Interviewer: A phenylalanine sits among aspartates and methionines on one helix of our target, a 2Fe-2S ferredoxin-type domain-containing protein from Pseudomonadota.

The target sequence is: MLGCFLLIKVIFITDSDGKEFIVNCPSGKTLMEVAYKNNIPGIIAECGGACACATCHVIIDDDWIEHVELPNSMEDDMLDFAYDRQENSRLSCQIKLDERLNGLIVHIPPKQN

The starting minibinder, 89 residues long, is: SEEAEMVRLMRRLVQEYVDRNPLPEQIRAYFLSPDFHEKMENRFLKHFREAKAKGMSRKEIVRMLREFSENILRKIMEMMLQQMAMAAQ

The predicted pose of the binder on its target:
């Protein structure tokens, strides 16, 4: 089994207009990589995997909060500088997708800064 | 108080960063804005209180806060420069 047969479904909801974007992607990608590759509006893609980019701010859907790890210390600091930080805010560059997150729902805030 | 001293330290470090680095006016204005200072103060005091609870000396705390300030200011500047570059497309 070559691993590329396992696809993870991710649902992006843009809070500005409520549009849904359903994406299937390989396990092991970050949420930000998936969003960038699929041209999801509202995600600015220059993070390159470094945990410094408040512009990749997403809000984890209430149904999924317990499935996603809490932010580490550096991500927590950066999130306070993001636009309208919520309790379920994360940086999408720090969320690695795997089988347990199949069906993940995230919201893209209307402004990223 | 000790916390008031840390807030003064924060303000000095932000000003020194702004003075030392060539920044576009938008970034300079943001770093000097009341909104940014409030957020920065909150993170400064959080880290100060955590370090005190761990028993760190005043010197160790100040060194840690200087490093934190440098890192967070640099990362925010990089993010804002990237946004400005994307907006110019």
């Amino acid at each position: 089994m070559l691993g590329c047969f396992l696809l993870i479904k991710v649902i992006f909801i843009t809070d500005s207009d409520g549009k849904e974007f359903i994406v299937n992607c390989p396990s092991g990608k970050t949420l930000m990589e998936v969003a960038y590759k699929n041209n999801i509006p509202g995600i600015i893609a220059e993070c390159g995997g470094a945990c410094a980019c408040a512009t990749c701010h997403v809000i984890i859907d209430d149904d999924w909060i317990e499935h996603v790890e809490l932010p580490n210390s550096m991500e927590d600091d950066m999130l306070d500088f993001a636009y309208d930080r919520q309790e379920n805010s994360r940086l999408s560059c720090q969320i690695k997708l795997d089988e347990r997150l199949n069906g993940l729902i995230v919201h893209i805030p209307p402004k990223q800064n | 108080s000790e916390e008031a001293e840390m807030v003064r330290l924060m303000r000095r470090l932000v000003q020194e960063y702004v003075d030392r680095n060539p920044l576009p006016e938008q970034i300079r204005a943001y770093f000097l804005s009341p909104d940014f200072h409030e957020k920065m103060e909150n993170r400064f005091l959080k880290h100060f209180r955590e370090a005190k609870a761990k028993g760190m000396s005043r010197k160790e705390i100040v060194r840690m806060l200087r490093e934190f300030s440098e890192n967070i200011l640099r990362k925010i500047m990089e993010m804002m420069l990237q946004q400005m570059a994307m907006a110019a497309q």

How do they meet?

Designer: That phenylalanine, target F81, touches the binder's third and fourth helices, while binder R43 forms salt bridges with target D76, D77 and D80. Every structure and binding outcome here is a prediction, with no experimental measurement behind it.

Interviewer: Binder F68, on helix 4, rests against target D77. Is binding worse or better with F68W?

Designer: Better, by prediction, so this mutant becomes the current lead. Tryptophan keeps the packing and adds a hydrogen bond to D77, which phenylalanine cannot donate and which probably helps. Meanwhile, binder M40 gains contact with target F81 and binder I72 loses it.

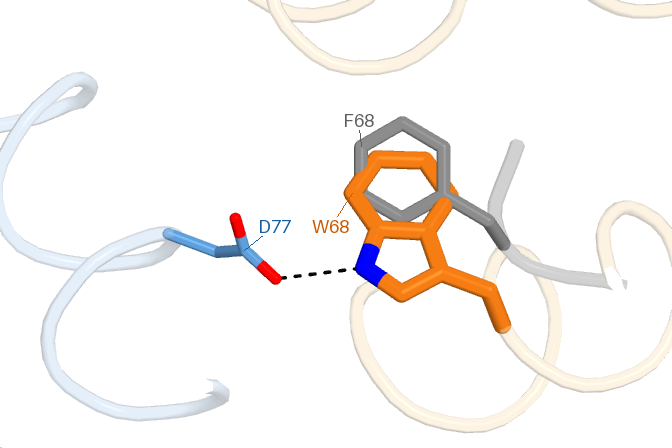
F68W beside target D77, with the old side chain gray, the new one orange and the target blue. Only one of the repeated predictions is pictured each time, with dashes for its possible hydrogen bonds; some don't hold up in repeat predictions, and the text doesn't count them.

Interviewer: On helix 4, K75 touches target M74 and M78, and I76 touches target F81. Is K75S with I76F enhancing, neutral or detrimental?

Designer: Enhancing in the model, and both changes carry forward. S75 keeps both methionine contacts, F76 reaches target C53, M78 and F81, and binder I72 regains F81. The ring may fill this hydrophobic patch better, though the pair doesn't separate their contributions.

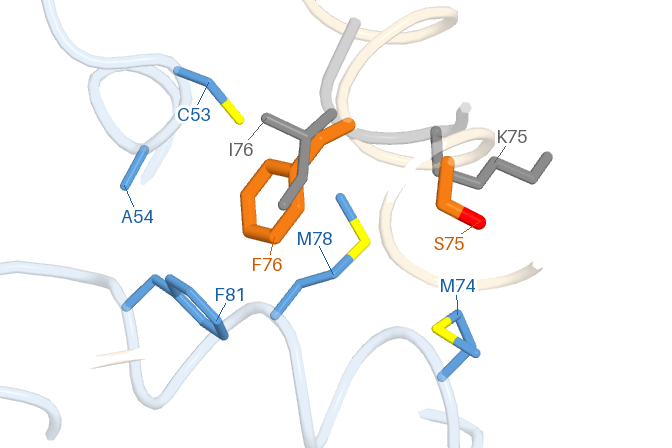
K75S and I76F with target C53, A54, M74, M78 and F81.

Interviewer: M40, on binder helix 3, leans on target F81. Does M40Q show enhanced affinity over the current lead?

Designer: No, predicted affinity is greatly diminished, and no reliable bound arrangement emerges. A polar amide is presumably a poor substitute for methionine beside that ring.

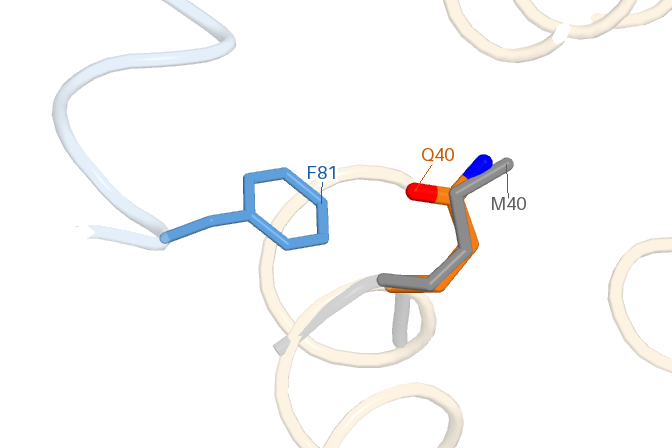
M40Q laid onto the earlier design's pose, beside target F81.

Interviewer: Binder I72 sits among target M74, D77, M78 and F81. What is the net effect of I72L?

Designer: Essentially none is predicted, so isoleucine stays. Leucine keeps only M74 and F81. Elsewhere the binder gains a contact with target A54 but loses those with C53 and a backbone hydrogen bond to Y36. A similarly sized hydrophobic residue seems acceptable.

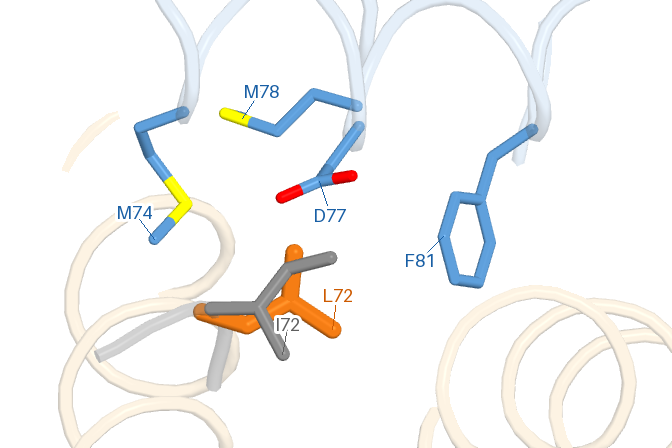
I72L among target M74, D77, M78 and F81.

Interviewer: Binder M40 touches target F81, and binder F76 touches target C53, M78 and F81. Is binding worse or better with M40L plus F76I?

Designer: Far worse, as computed. Both new residues still meet F81, but I76 misses C53, and binder I72 loses F81. Packing around that ring may loosen, though neither change can be blamed alone.

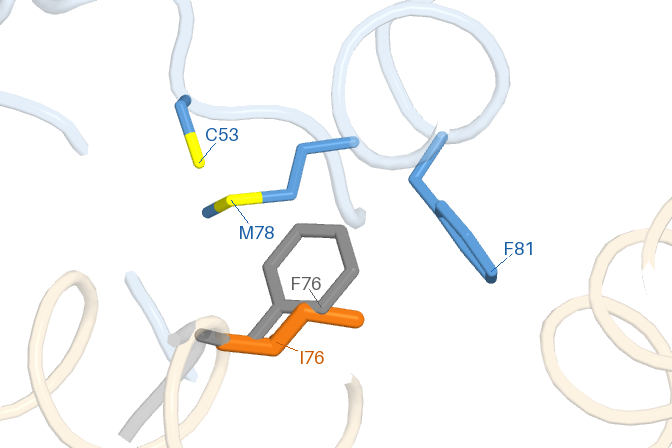
F76I, one change of the pair, with target C53, M78 and F81.

Interviewer: N71, on binder helix 4, only grazes target M74. How would you classify N71E?

Designer: As enhancing predicted affinity, so it joins W68, S75 and F76 in the current lead. Glutamate lies against M74, perhaps because it is longer. The gain comes although binder S75 loses M74, and binder F76 and M79 lose target C53.

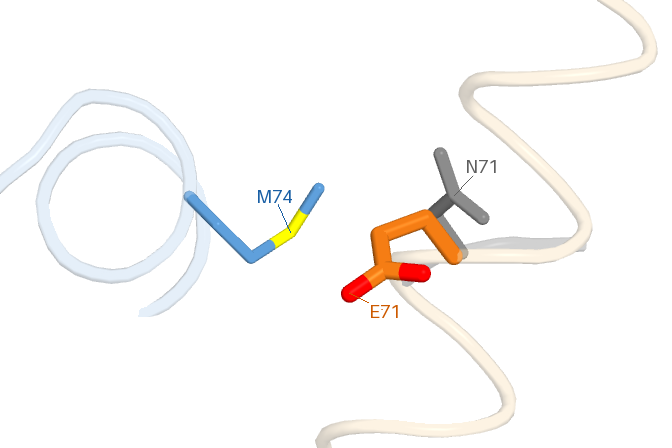
N71E beside target M74.

Interviewer: Binder F76 now nestles against target M78 and F81. Does F76Y enhance affinity?

Designer: No, modelled affinity drops sharply, and the binder has no dependable placement. Tyrosine adds only a hydroxyl, so I suspect there is either no room or no polar partner for it.

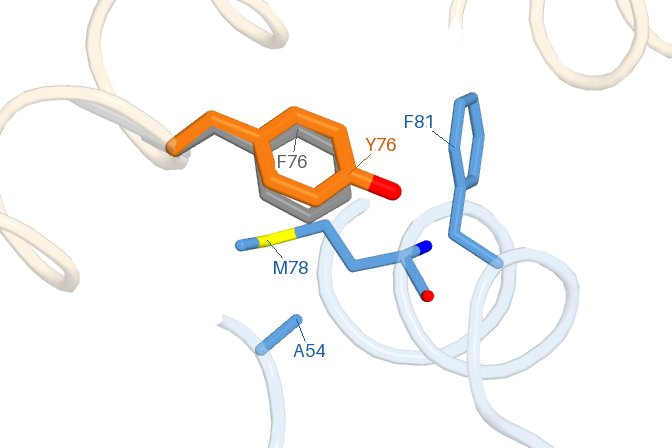
F76Y laid onto the earlier design's pose, near target A54, M78 and F81.

Interviewer: Binder E71 touches target M74, while binder M79 reaches target A54, C56, M78 and C93. What is the net effect of E71M with M79V?

Designer: A net loss in predicted binding. M71 still meets M74, and binder S75 regains it, but V79 retains only C93. Valine's short reach is a plausible cause, though losing the glutamate could also matter.

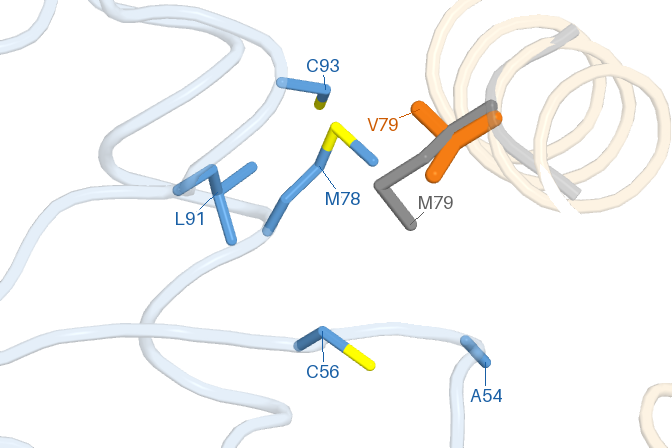
M79V with target A54, C56, M78, L91 and C93.

Interviewer: Near the end of helix 4, M86 lies across target M32, E33 and Y36. Is binding worse or better with M86Y?

Designer: Neither; the prediction is about the same, and methionine stays. Tyrosine keeps those neighbours and hydrogen-bonds to E33, a bond that may merely replace one with water.

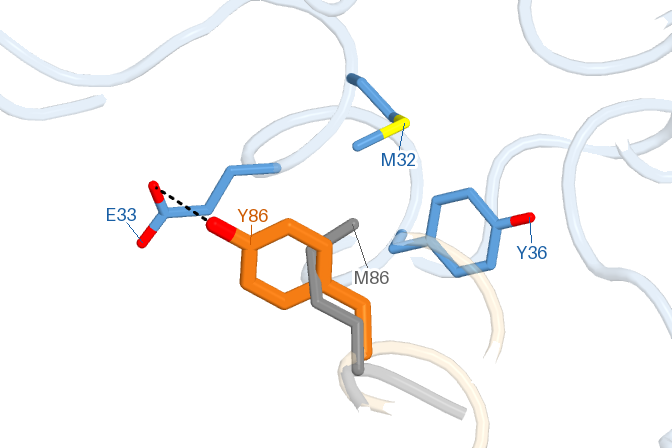
M86Y against target M32, E33 and Y36.

Interviewer: Take F76I alone, replacing the binder ring that touches target M78 and F81. Enhancing, neutral or detrimental?

Designer: Strongly detrimental in the prediction. Isoleucine touches both residues and binder S75 regains target M74, while binder R43 comes near the like-charged target R85. Keeping the same neighbours is evidently insufficient; a flat ring probably fills the space better than a smaller, branched chain.

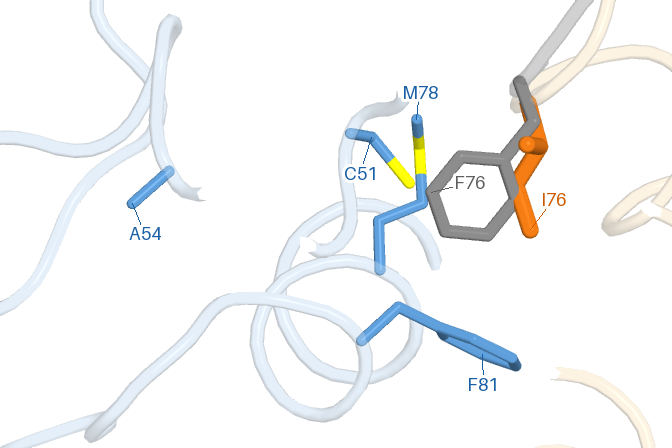
F76I with target C51, A54, M78 and F81.

Interviewer: Binder I72 contacts target M74, D77, M78 and F81, and binder M86 contacts target M32, E33 and Y36. Does I72V with M86R improve on the current lead?

Designer: No, expected affinity is much diminished. V72 loses D77 and M78. R86 loses M32, though it makes a salt bridge with E33 and a backbone hydrogen bond to Y36. Lost packing at either position could outweigh those polar contacts.

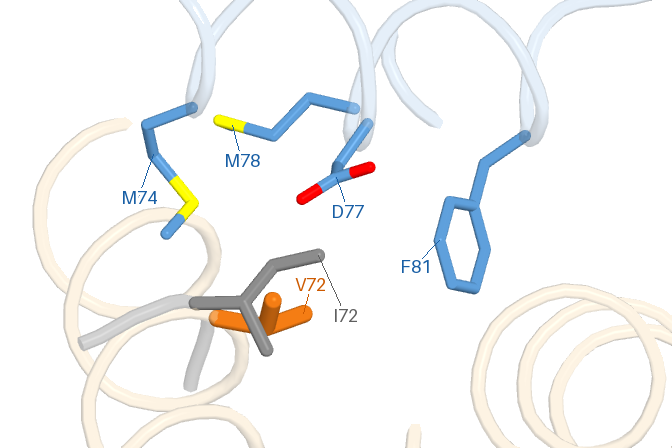
I72V among target M74, D77, M78 and F81.

Interviewer: What is the net effect of F76W, enlarging the binder ring that rests on target M78 and F81?

Designer: A large loss in computed binding. Tryptophan still touches both, so the contacts don't explain it. Taken with isoleucine and tyrosine, it suggests a space closely matched to phenylalanine.

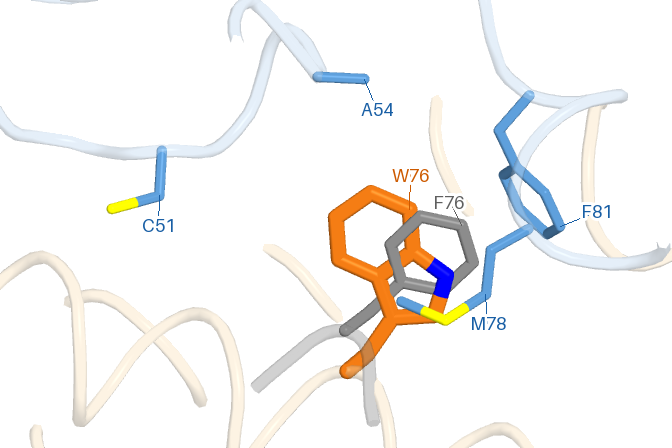
F76W with target C51, A54, M78 and F81.

Interviewer: Is binding worse or better with I72S, where the binder's isoleucine meets target M74, D77, M78 and F81?

Designer: Far worse in the model, which finds no convincing complex. Small, polar serine probably leaves a gap that isoleucine or leucine can fill.

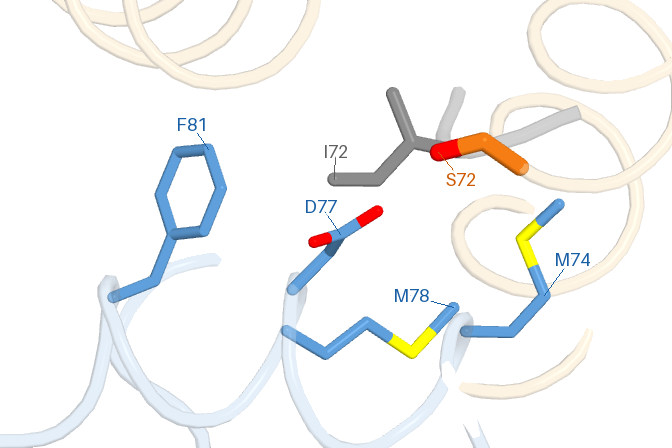
I72S with target M74, D77, M78 and F81.

Interviewer: A87, near the binder's C-terminus, just brushes target Y36. How does A87I classify?

Designer: Neutral for predicted affinity, and it isn't kept. Isoleucine settles against target Y36 and I44. Binder Y30 and F76 gain target A54, and binder S75 gains target M74, while binder M79 loses target C56. Extra contact at this edge seems to add little.

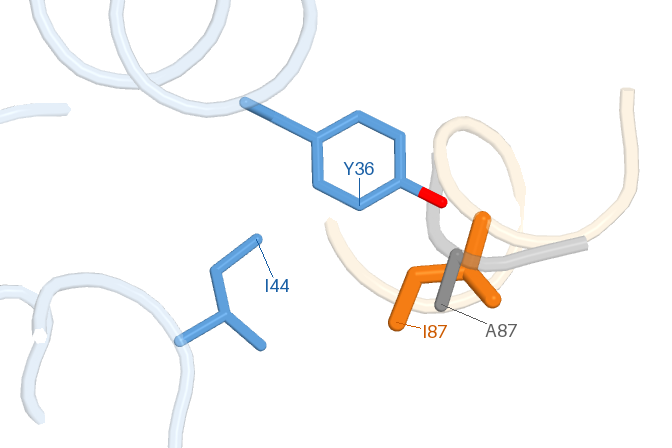
A87I beside target Y36 and I44.

Interviewer: Q82, on binder helix 4, rests on target M32. Does the Q82E mutant show enhanced affinity?

Designer: No, it is predicted to be comparable. Glutamate keeps the M32 contact and brings its negative charge near target E33, where water may soften the repulsion. Glutamine stays.

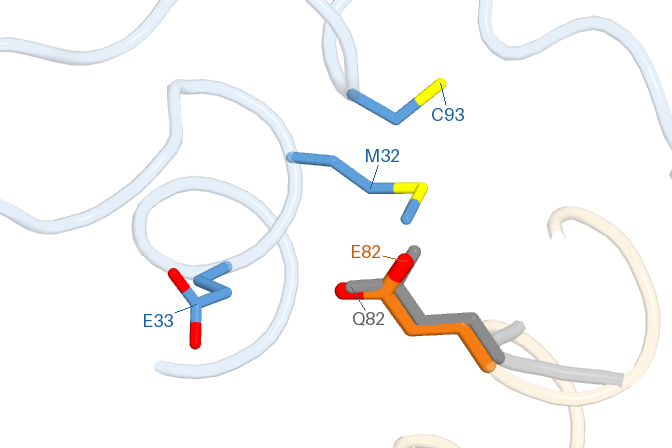
Q82E near target M32, E33 and C93.

Interviewer: Binder K39 touches target F81 and hydrogen-bonds to its backbone, while binder W68 touches and hydrogen-bonds to target D77. What is the net effect of K39R with W68Y?

Designer: A large predicted loss. R39 bonds to the backbone of target D80, F81 and A82, and Y68 keeps the D77 bond and adds target M74. However, binder R43 loses its salt bridge to target D76, and both it and binder I72 stop packing against D77. Either change might be disturbing that network.

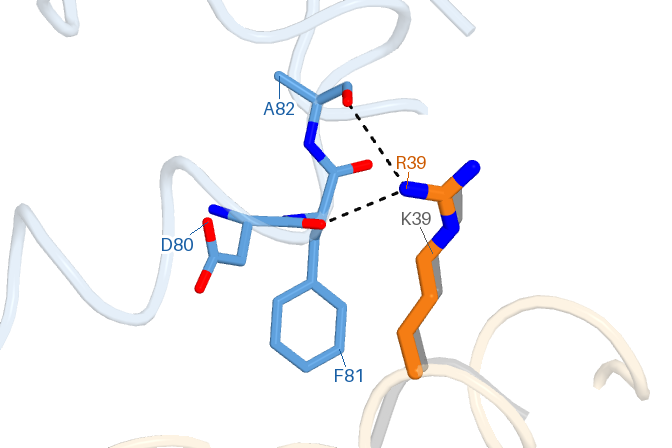
K39R with target D80, F81 and A82.

Interviewer: Is binding worse or better with Q82A, trimming the binder side chain that meets target M32?

Designer: Neither, as modelled, so the current lead stands. Alanine hardly reaches M32, which suggests that contact contributes little.

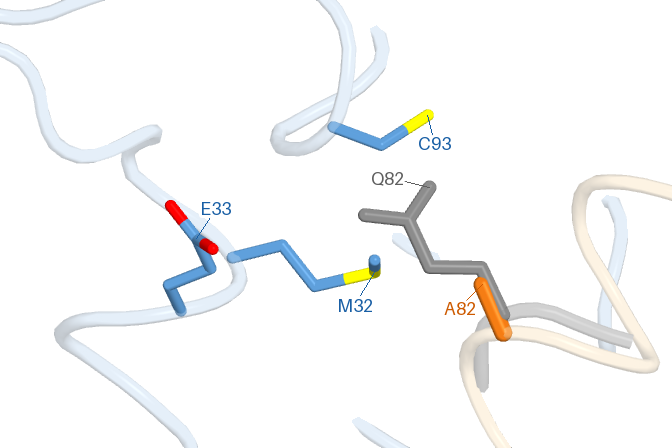
Q82A near target M32, E33 and C93.

Interviewer: A29, on binder helix 2, has no consistent target contact, and binder S75 touches target M78. Is A29S with S75A enhancing, neutral or detrimental?

Designer: Neutral by prediction, and neither is kept. S29 still finds no steady partner, while A75 touches target M74 and M78. The hydroxyl at 75 appears dispensable.

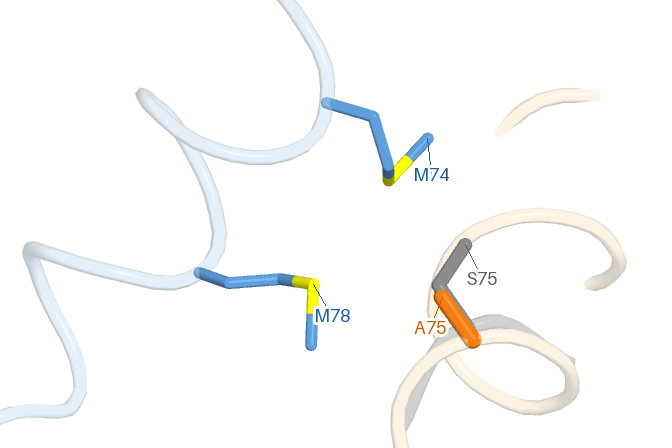
S75A beside target M74 and M78.

Interviewer: Binder Q26, like A29 on the same helix, makes no lasting contact. Does Q26E with A29S enhance affinity?

Designer: No, computed affinity is comparable. E26 only skims target C47 and A50, and S29 remains unengaged, so both are probably too peripheral to matter.

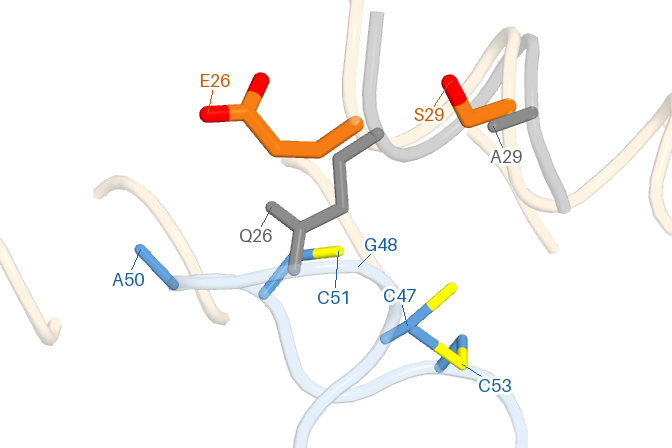
Q26E and A29S with target C47, G48, A50, C51 and C53.

Interviewer: Which design is best overall?

Designer: The mutant carrying F68W, N71E, K75S and I76F, which is predicted to bind far better than the start, with a confidently modelled interface.

Its sequence is: SEEAEMVRLMRRLVQEYVDRNPLPEQIRAYFLSPDFHEKMENRFLKHFREAKAKGMSRKEIVRMLREWSEEILRSFMEMMLQQMAMAAQ

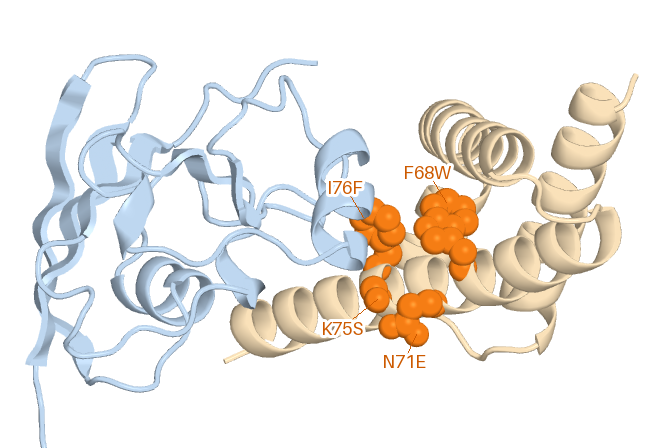
The final complex, with the target pale blue, the binder pale orange and side chains that differ from the start as orange spheres.

Interviewer: What does this target want from a binder?

Designer: The predictions favor closely fitted hydrophobic packing around target M78 and F81: phenylalanine at binder position 76, isoleucine or leucine at 72, and methionine at 40 and probably 79. Beside that core, they favor binder W68 donating a hydrogen bond to target D77, binder R43 pairing with the aspartates, and binder E71 reaching target M74. Serine or alanine serves at binder 75, and positions 26, 29, 82, 86 and 87 show some latitude without benefit.

They disfavor the polar replacements at binder 40 and 72, and isoleucine, tyrosine or tryptophan at 76. They also argue against adding hydrogen bonds or salt bridges at the expense of the central packing.